Substitutions in a nanobody against a bacterial SprT-like protein

The target is a bacterial SprT-like domain-containing protein: MKKEGISLGELKKKLKKWQKNLLLNNWVISLKIVDFKRPDFCQSGDIKVDLKRKKATVLLTSRPFRDEEKVILHELVHLLLWDFDHFCERLALKHSRPMQGDHDKYFGKLEKQVSQLTEIYYFNYKKRTGSKT

The starting nanobody, numbered sequentially along its chain: QVQLQESGGGSVQPGGSLTLSCAASGYTDGIAGMGWFRQAPGKENEGVAAIELRFGVITYADSVKGRFTISRDNAKDTVYLRMNSLKPEDTAIYYCASSVSRRSEGGRWSYWGQGTQVTVSS

Computed backbone of the complex, before any changes:
Amino acid sequence: MKKEGISLGELKKKLKKWQKNLLLNNWVISLKIVDFKRPDFCQSGDIKVDLKRKKATVLLTSRPFRDEEKVILHELVHLLLWDFDHFCERLALKHSRPMQGDHDKYFGKLEKQVSQLTEIYYFNYKKRTGSKT
Amino acid sequence: QVQLQESGGGSVQPGGSLTLSCAASGYTDGIAGMGWFRQAPGKENEGVAAIELRFGVITYADSVKGRFTISRDNAKDTVYLRMNSLKPEDTAIYYCASSVSRRSEGGRWSYWGQGTQVTVSS
Repeated sequence: MKKEGISLGELKKKLKKWQKNLLLNNWVISLKIVDFKRPDFCQSGDIKVDLKRKKATVLLTSRPFRDEEKVILHELVHLLLWDFDHFCERLALKHSRPMQGDHDKYFGKLEKQVSQLTEIYYFNYKKRTGSKT
Repeated sequence: QVQLQESGGGSVQPGGSLTLSCAASGYTDGIAGMGWFRQAPGKENEGVAAIELRFGVITYADSVKGRFTISRDNAKDTVYLRMNSLKPEDTAIYYCASSVSRRSEGGRWSYWGQGTQVTVSS
């Protein structure tokens, strides 16, 4: 699958850069451009994780948009937090009294935190390299 | 709890234009996307347009591409559907919906407005 406006090679360079910066070098991480099949939802990216093999795949939408580098970083922050996130989800949602919407609240708070960390890492990296964001 | 309020529906002649608005209130921090669905008489509910709120990725139903535009007011939790070149086939109740994040299964449309009627007839 091809992506308009930015080469797959450049996207892979950005992936490797952020993998190193996030200290994820013990992972084998690849990148794929995909056409997310759900016609009623406009997903920008995803990550597939194989914990046993320490392998992950970052998925980017084939649809045009900006900020592909930030999507890559966003998904890698999910990987960085993977074990903690999944442990917290199990702990928080295993009670015998799950309330409607508790899953939505958990994932909403997770996504808000991941997005904030993504902006912090992105801003600080661009500041150090002399780029303004 | 998220509350969604649509506005902007009405009647127009074929070829006319309308803009729908949807304002979200309540707990909006968990919203991953907002979108528009429609249900015509005797037909199933169908997705019309959606926008992912973090990175702005947009999708449209094939039947409305080039005629409808979804947009967002970033300063407010409001999305718009600008509908141009309206056809009788666009007659439906239009619903705003908001999607919440889930793990790799994508979002689900958890909160729905009450709907606003759009009628296109001569």

All structures and outcomes here are computed predictions, untested by experiment.

What does p.Glu52His + p.Gly107Asp do to the starting design? In CDR2, Glu52 rests against target Cys42 and hydrogen-bonds to Ser44, while in CDR3 the Gly107 backbone bonds to target Arg38. The modelled interface deteriorates sharply, and the variant cannot be placed reliably. Losing the glutamate's hydrogen bonds may be responsible, but neither substitution is tested alone.

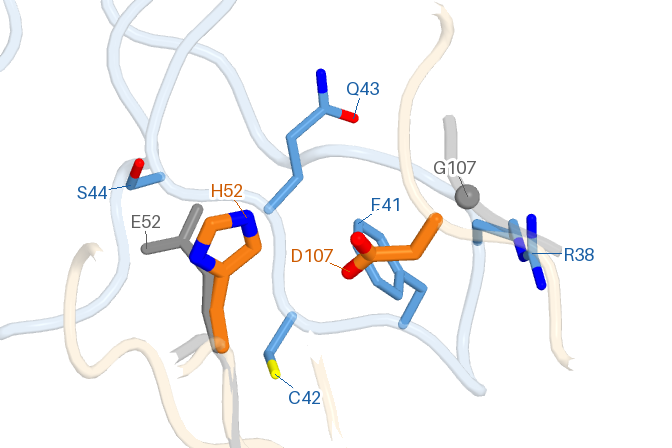
p.Glu52His + p.Gly107Asp overlaid on the earlier pose near target Arg38, Cys42 and Ser44, with old side chains gray, new ones orange and target residues blue. Throughout, dashed lines are the polar contacts of just the one model drawn; the discussion ignores those that don't recur across predictions.

How does p.Glu52Ser + p.Arg103Asn fare? Besides Glu52, this replaces CDR3's Arg103, which forms salt bridges with target Asp85 and Glu89 and contacts His86 and Phe107. The variant is far less likely to bind, by the model, and finds no dependable position. The shorter, uncharged replacements probably cannot sustain those polar links.

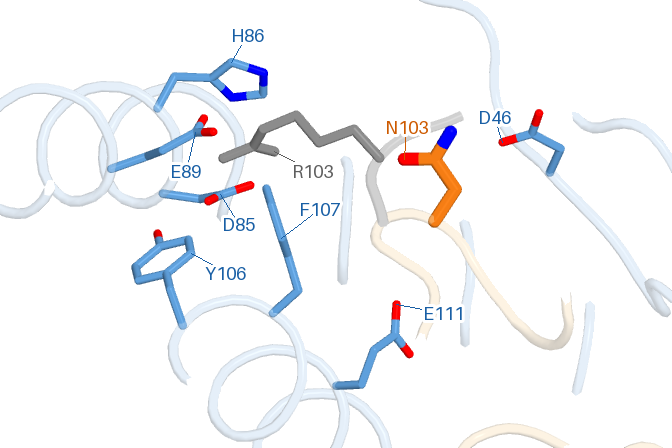
p.Arg103Asn overlaid on the earlier pose near target Asp85, His86, Glu89 and Phe107.

What follows from p.Ser101Phe + p.Gly106Arg in CDR3? Ser101 lies against target Phe107 and Glu111, and Gly106 grazes target Arg38. The pair is predicted to be beneficial and becomes the running best. Phe101 keeps the serine's partners, while Arg106 makes no lasting contact. A ring covering more of the target's Phe107 is a plausible, though unisolated, cause.

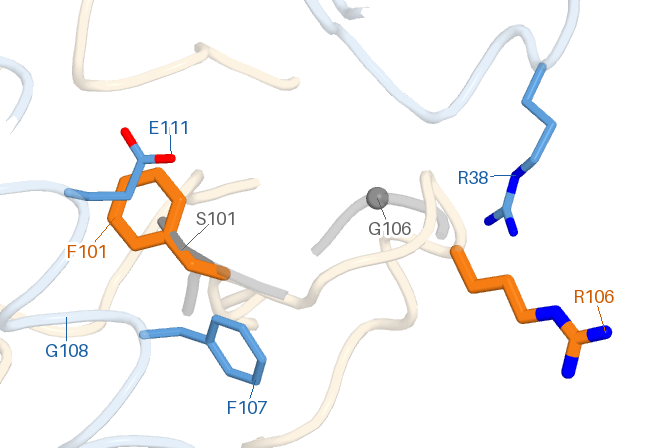
p.Ser101Phe + p.Gly106Arg with target Arg38, Phe107 and Glu111.

What about p.Asp29Asn + p.Arg102Ser? CDR1's Asp29 pairs with target Lys112, and CDR3's Arg102 pairs with target Asp104 while touching His103. The modelled interface deteriorates. Both new residues merely brush the target, so the vanished salt bridges are the likely cost.

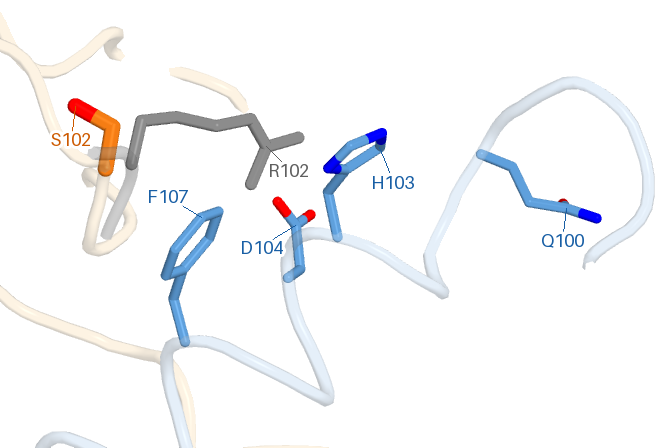
p.Arg102Ser with target His103, Asp104 and Phe107.

What happens with p.Phe55Leu + p.Val57Lys in CDR2? Phe55 nestles among target Ser44, Asp67, Lys70, Val71 and His74, and Val57 meets target Ser44, Arg63 and Phe65. The prediction is strongly deleterious, with no trustworthy arrangement of the complex. Leucine may underfill the ring's space, and lysine would bring positive charge near the target's Arg63.

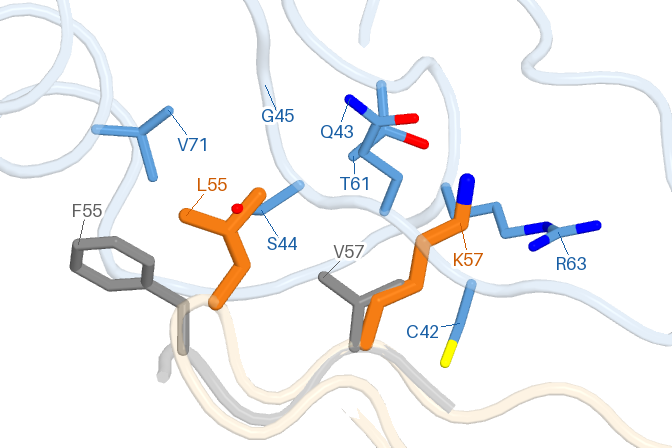
p.Phe55Leu + p.Val57Lys overlaid on the earlier pose near target Ser44, Arg63 and Val71.

How does p.Gly107Pro change things? Gly107 now only skims target Arg38 and Phe41. By the model, this variant is less likely to bind. Proline sits more fully against both, and binder Glu105 gains a salt bridge to target Lys48, so the contacts do not explain the decline. Proline's rigid backbone may strain the loop.

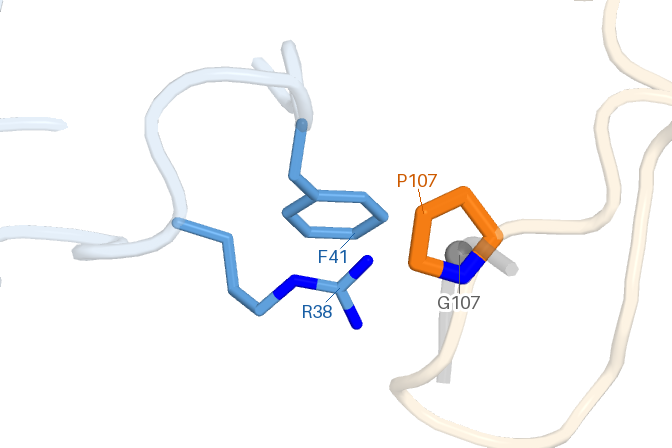
p.Gly107Pro with target Arg38 and Phe41.

What comes of p.Val57Ala + p.Phe101Ser? Val57 touches target Ser44, Arg63 and Phe65, and Phe101 covers target Phe107 and Glu111. The modelled interface deteriorates greatly. Ala57 reaches only Ser44, and Ser101 keeps the same neighbors with a much smaller side chain. Less buried nonpolar surface at both sites probably contributes.

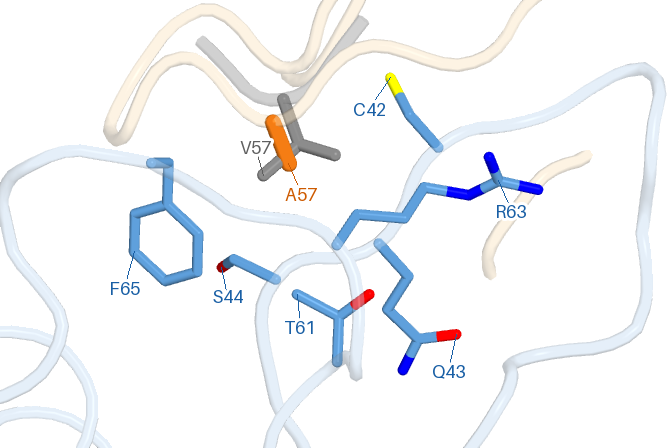
p.Val57Ala with target Ser44, Arg63 and Phe65.

What is the effect of p.Gly30Ser? This CDR1 glycine has faint contact with target Asp104 and Gly108. The substitution is predicted to be beneficial and joins the running best. Serine settles against Asp104 as binder Val100 eases off it, and binder Ala50 gains contact with target Cys42. The small side chain may fill a gap or steady the loop.

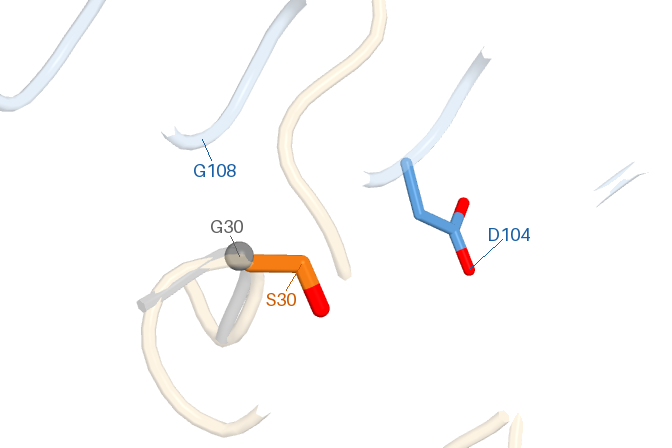
p.Gly30Ser with target Asp104 and Gly108.

Where does p.Arg54Pro + p.Gly107Arg lead? CDR2's Arg54 leans on target His74 and forms a salt bridge with Glu111, while Gly107 grazes target Asp40 and Phe41. The result is predicted to be deleterious. Arg107 touches target Phe41 and bonds through its backbone to Arg38, but Pro54 loses steady hold of the target, which probably outweighs those gains.

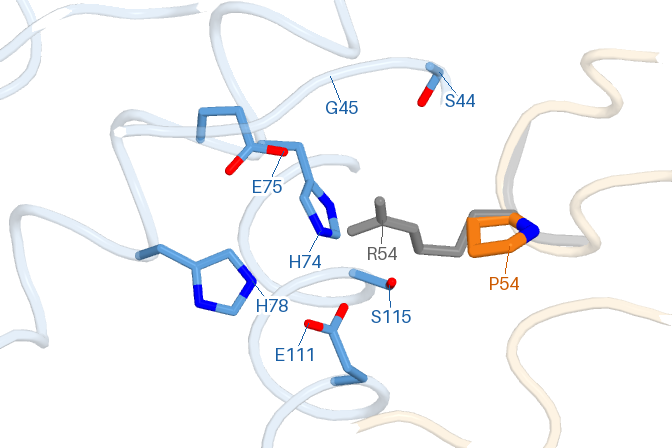
p.Arg54Pro with target His74 and Glu111.

And p.Gly33Ala + p.Gly107Arg? CDR1's Gly33 has no regular target partner, and Gly107 again skims target Asp40 and Phe41. The modelled interface improves, and both substitutions enter the running best. Ala33 brushes target Cys42, Arg107 lies against target Gln43, and binder Ala50 and Thr59 meet target Phe41, although binder Trp109 lets go of Asp40. Either substitution could be responsible, but the result suggests that Pro54 caused the previous decline.

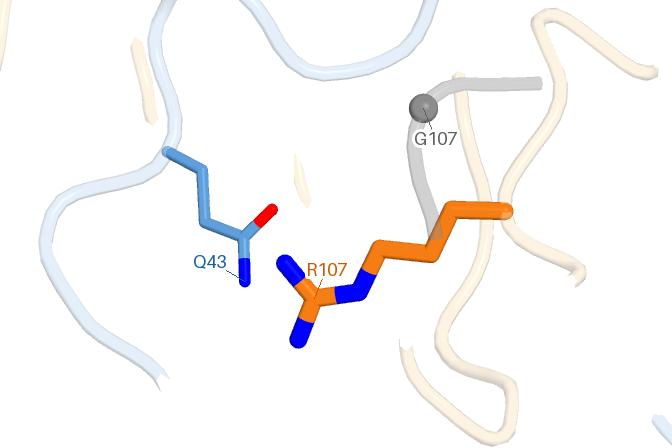
p.Gly107Arg beside target Gln43, with the old binder overlaid on the new pose.

What does p.Tyr27Glu + p.Ser110Gly bring? CDR1's Tyr27 rests on target Asp104 and Lys105, and CDR3's Ser110 lightly touches target Gln100. The model makes binding much less likely. Glu27 gains a salt bridge to Lys105 but leaves Asp104, Gly110 has no stable partner, and binder Ser104 and Trp109 lose hydrogen bonds to the target. The new charge pair may be poor compensation for a missing ring and a looser CDR3.

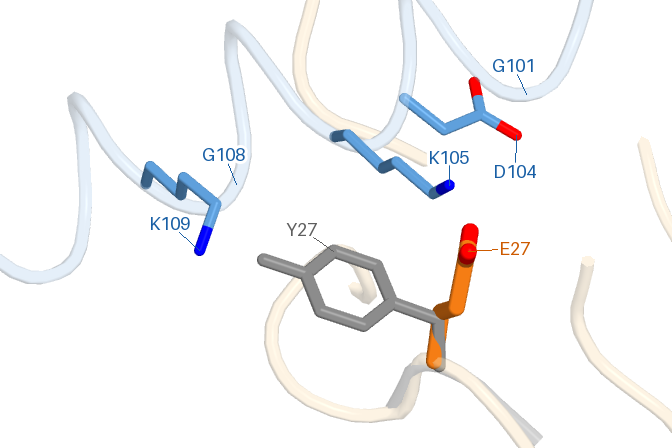
p.Tyr27Glu with target Asp104 and Lys105.

How does CDR3 respond to p.Ser99Ile + p.Val100Pro? Ser99 has no consistent target contact, and Val100 just reaches target Asp104. This variant is more likely to bind, by the model, and takes over as the running best. Ile99 meets target Asp40, Pro100 keeps the light touch on Asp104, and binder Thr59 gains a hydrogen bond to the target's Phe41 backbone. Added bulk and a stiffer loop may both help.

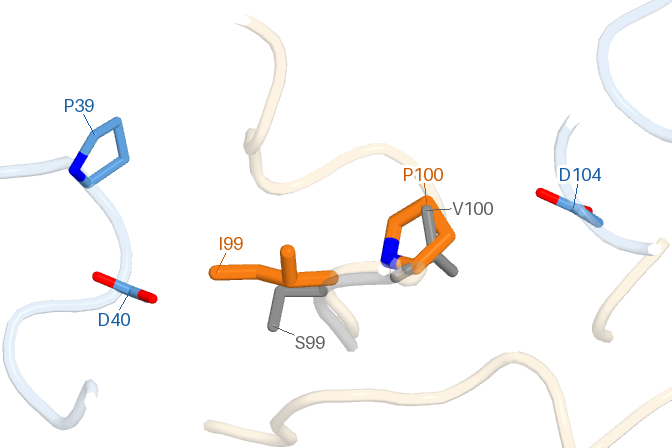
p.Ser99Ile + p.Val100Pro with target Asp40 and Asp104.

What results from p.Asp29Phe + p.Phe55His? Asp29 pairs with target Lys112, and Phe55 contacts target Ser44, Phe65, Asp67, Lys70, Val71 and His74. The modelled interface deteriorates. Phe29 touches target Gly108 but gives up the salt bridge, and His55 retains only Ser44, Phe65 and Val71. The lost charge and the smaller, more polar ring are both plausible causes.

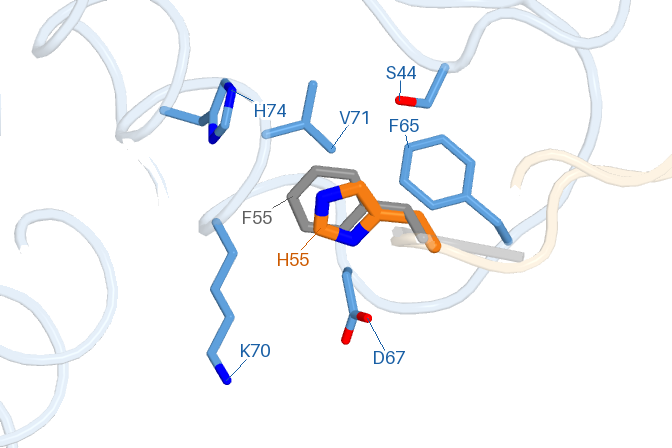
p.Phe55His with target Ser44, Phe65, Asp67, Lys70, Val71 and His74.

What of p.Thr59Asp + p.Glu105Asp? CDR2's Thr59 hydrogen-bonds to target Arg63 and the Phe41 backbone, while CDR3's Glu105 has no steady partner. The pair is predicted to be neutral and is not carried forward. Asp59 trades those hydrogen bonds for a salt bridge with Arg63, apparently an even exchange, and Asp105 stays unengaged.

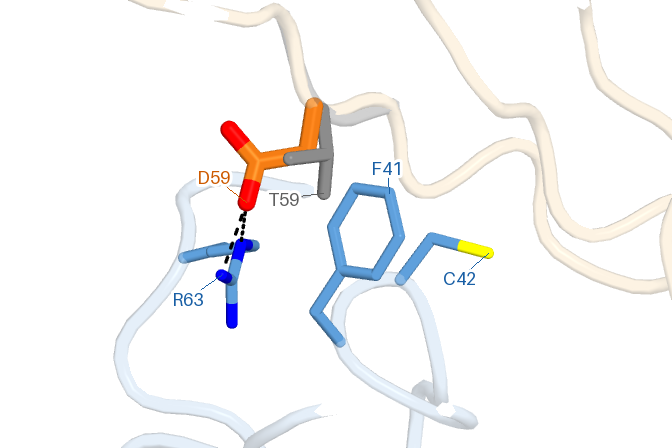
p.Thr59Asp with target Phe41 and Arg63.

How does p.Phe101Ile + p.Arg102Leu turn out? Phe101 lies against target Phe107 and Glu111. Arg102 bonds to the target's Gln100 backbone, pairs with Asp104 and touches His103 and Phe107. The predicted effect is severely deleterious. Ile101 keeps the ring's neighbors, but Leu102 holds only Phe107. Leucine cannot replace arginine's polar bonds, which likely matters, though the missing ring may too.

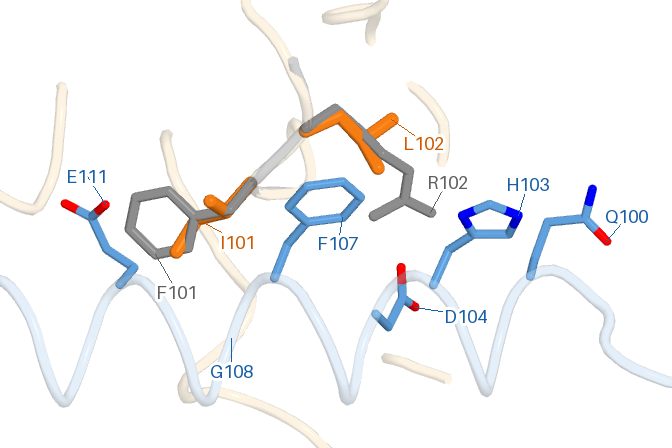
p.Phe101Ile + p.Arg102Leu with target Gln100, His103, Asp104, Phe107 and Glu111.

What does p.Glu52Phe + p.Phe55His do? Glu52 lies along target Cys42 and Gln43 and hydrogen-bonds to Ser44, and Phe55 occupies the patch around target Val71. Binding becomes far less likely in the model, which yields no reliable placement. His55 was in an earlier variant that stayed docked, so suspicion falls on Phe52, whose bulky ring cannot make the glutamate's hydrogen bonds.

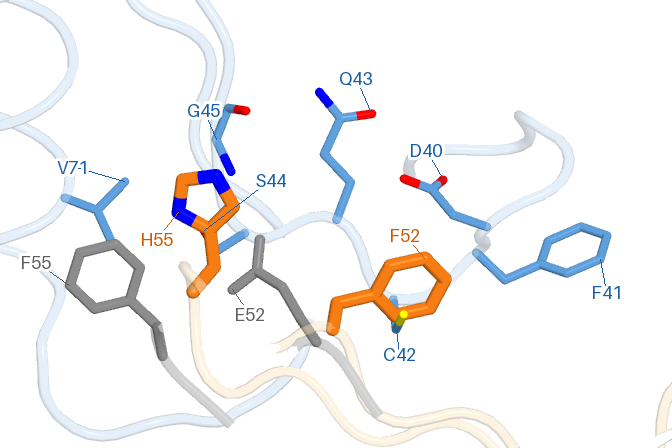
p.Glu52Phe + p.Phe55His overlaid on the earlier pose near target Cys42, Gln43, Ser44 and Val71.

The best design overall carries p.Gly30Ser + p.Gly33Ala + p.Ser99Ile + p.Val100Pro + p.Ser101Phe + p.Gly106Arg + p.Gly107Arg. Its interface is confidently modelled, and it is predicted to be far more likely to bind than the start: QVQLQESGGGSVQPGGSLTLSCAASGYTDSIAAMGWFRQAPGKENEGVAAIELRFGVITYADSVKGRFTISRDNAKDTVYLRMNSLKPEDTAIYYCASIPFRRSERRRWSYWGQGTQVTVSS

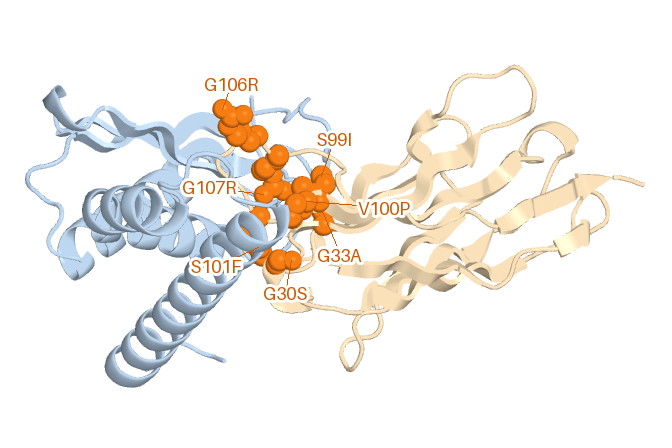
The final complex, with the target pale blue, the binder pale orange and side chains that differ from the start as orange spheres.

What, then, does this target want from a binder? In CDR2, the predictions favor Glu52 hydrogen-bonding to target Ser44, an aromatic Phe55 by target Val71 and His74, and a nonpolar Val57 by target Phe65. They favor arginines facing the target's acidic residues: binder Arg54 with Glu111, Arg102 with Asp104, Arg103 with Asp85 and Glu89, and Arg107, in the final model, with Asp40. Binder Asp29 supplies the opposite charge for target Lys112, and the rings of binder Tyr27 and Phe101 cover target Lys105 and Phe107, respectively.

The predicted gains come from enlarging small, lightly engaged residues in CDR1 and CDR3. The predictions argue against replacing Glu52, removing established salt bridges, shrinking the rings or Val57, and putting proline at binder position 54 or 107. Most substitutions were made in pairs, so their individual roles remain inferences.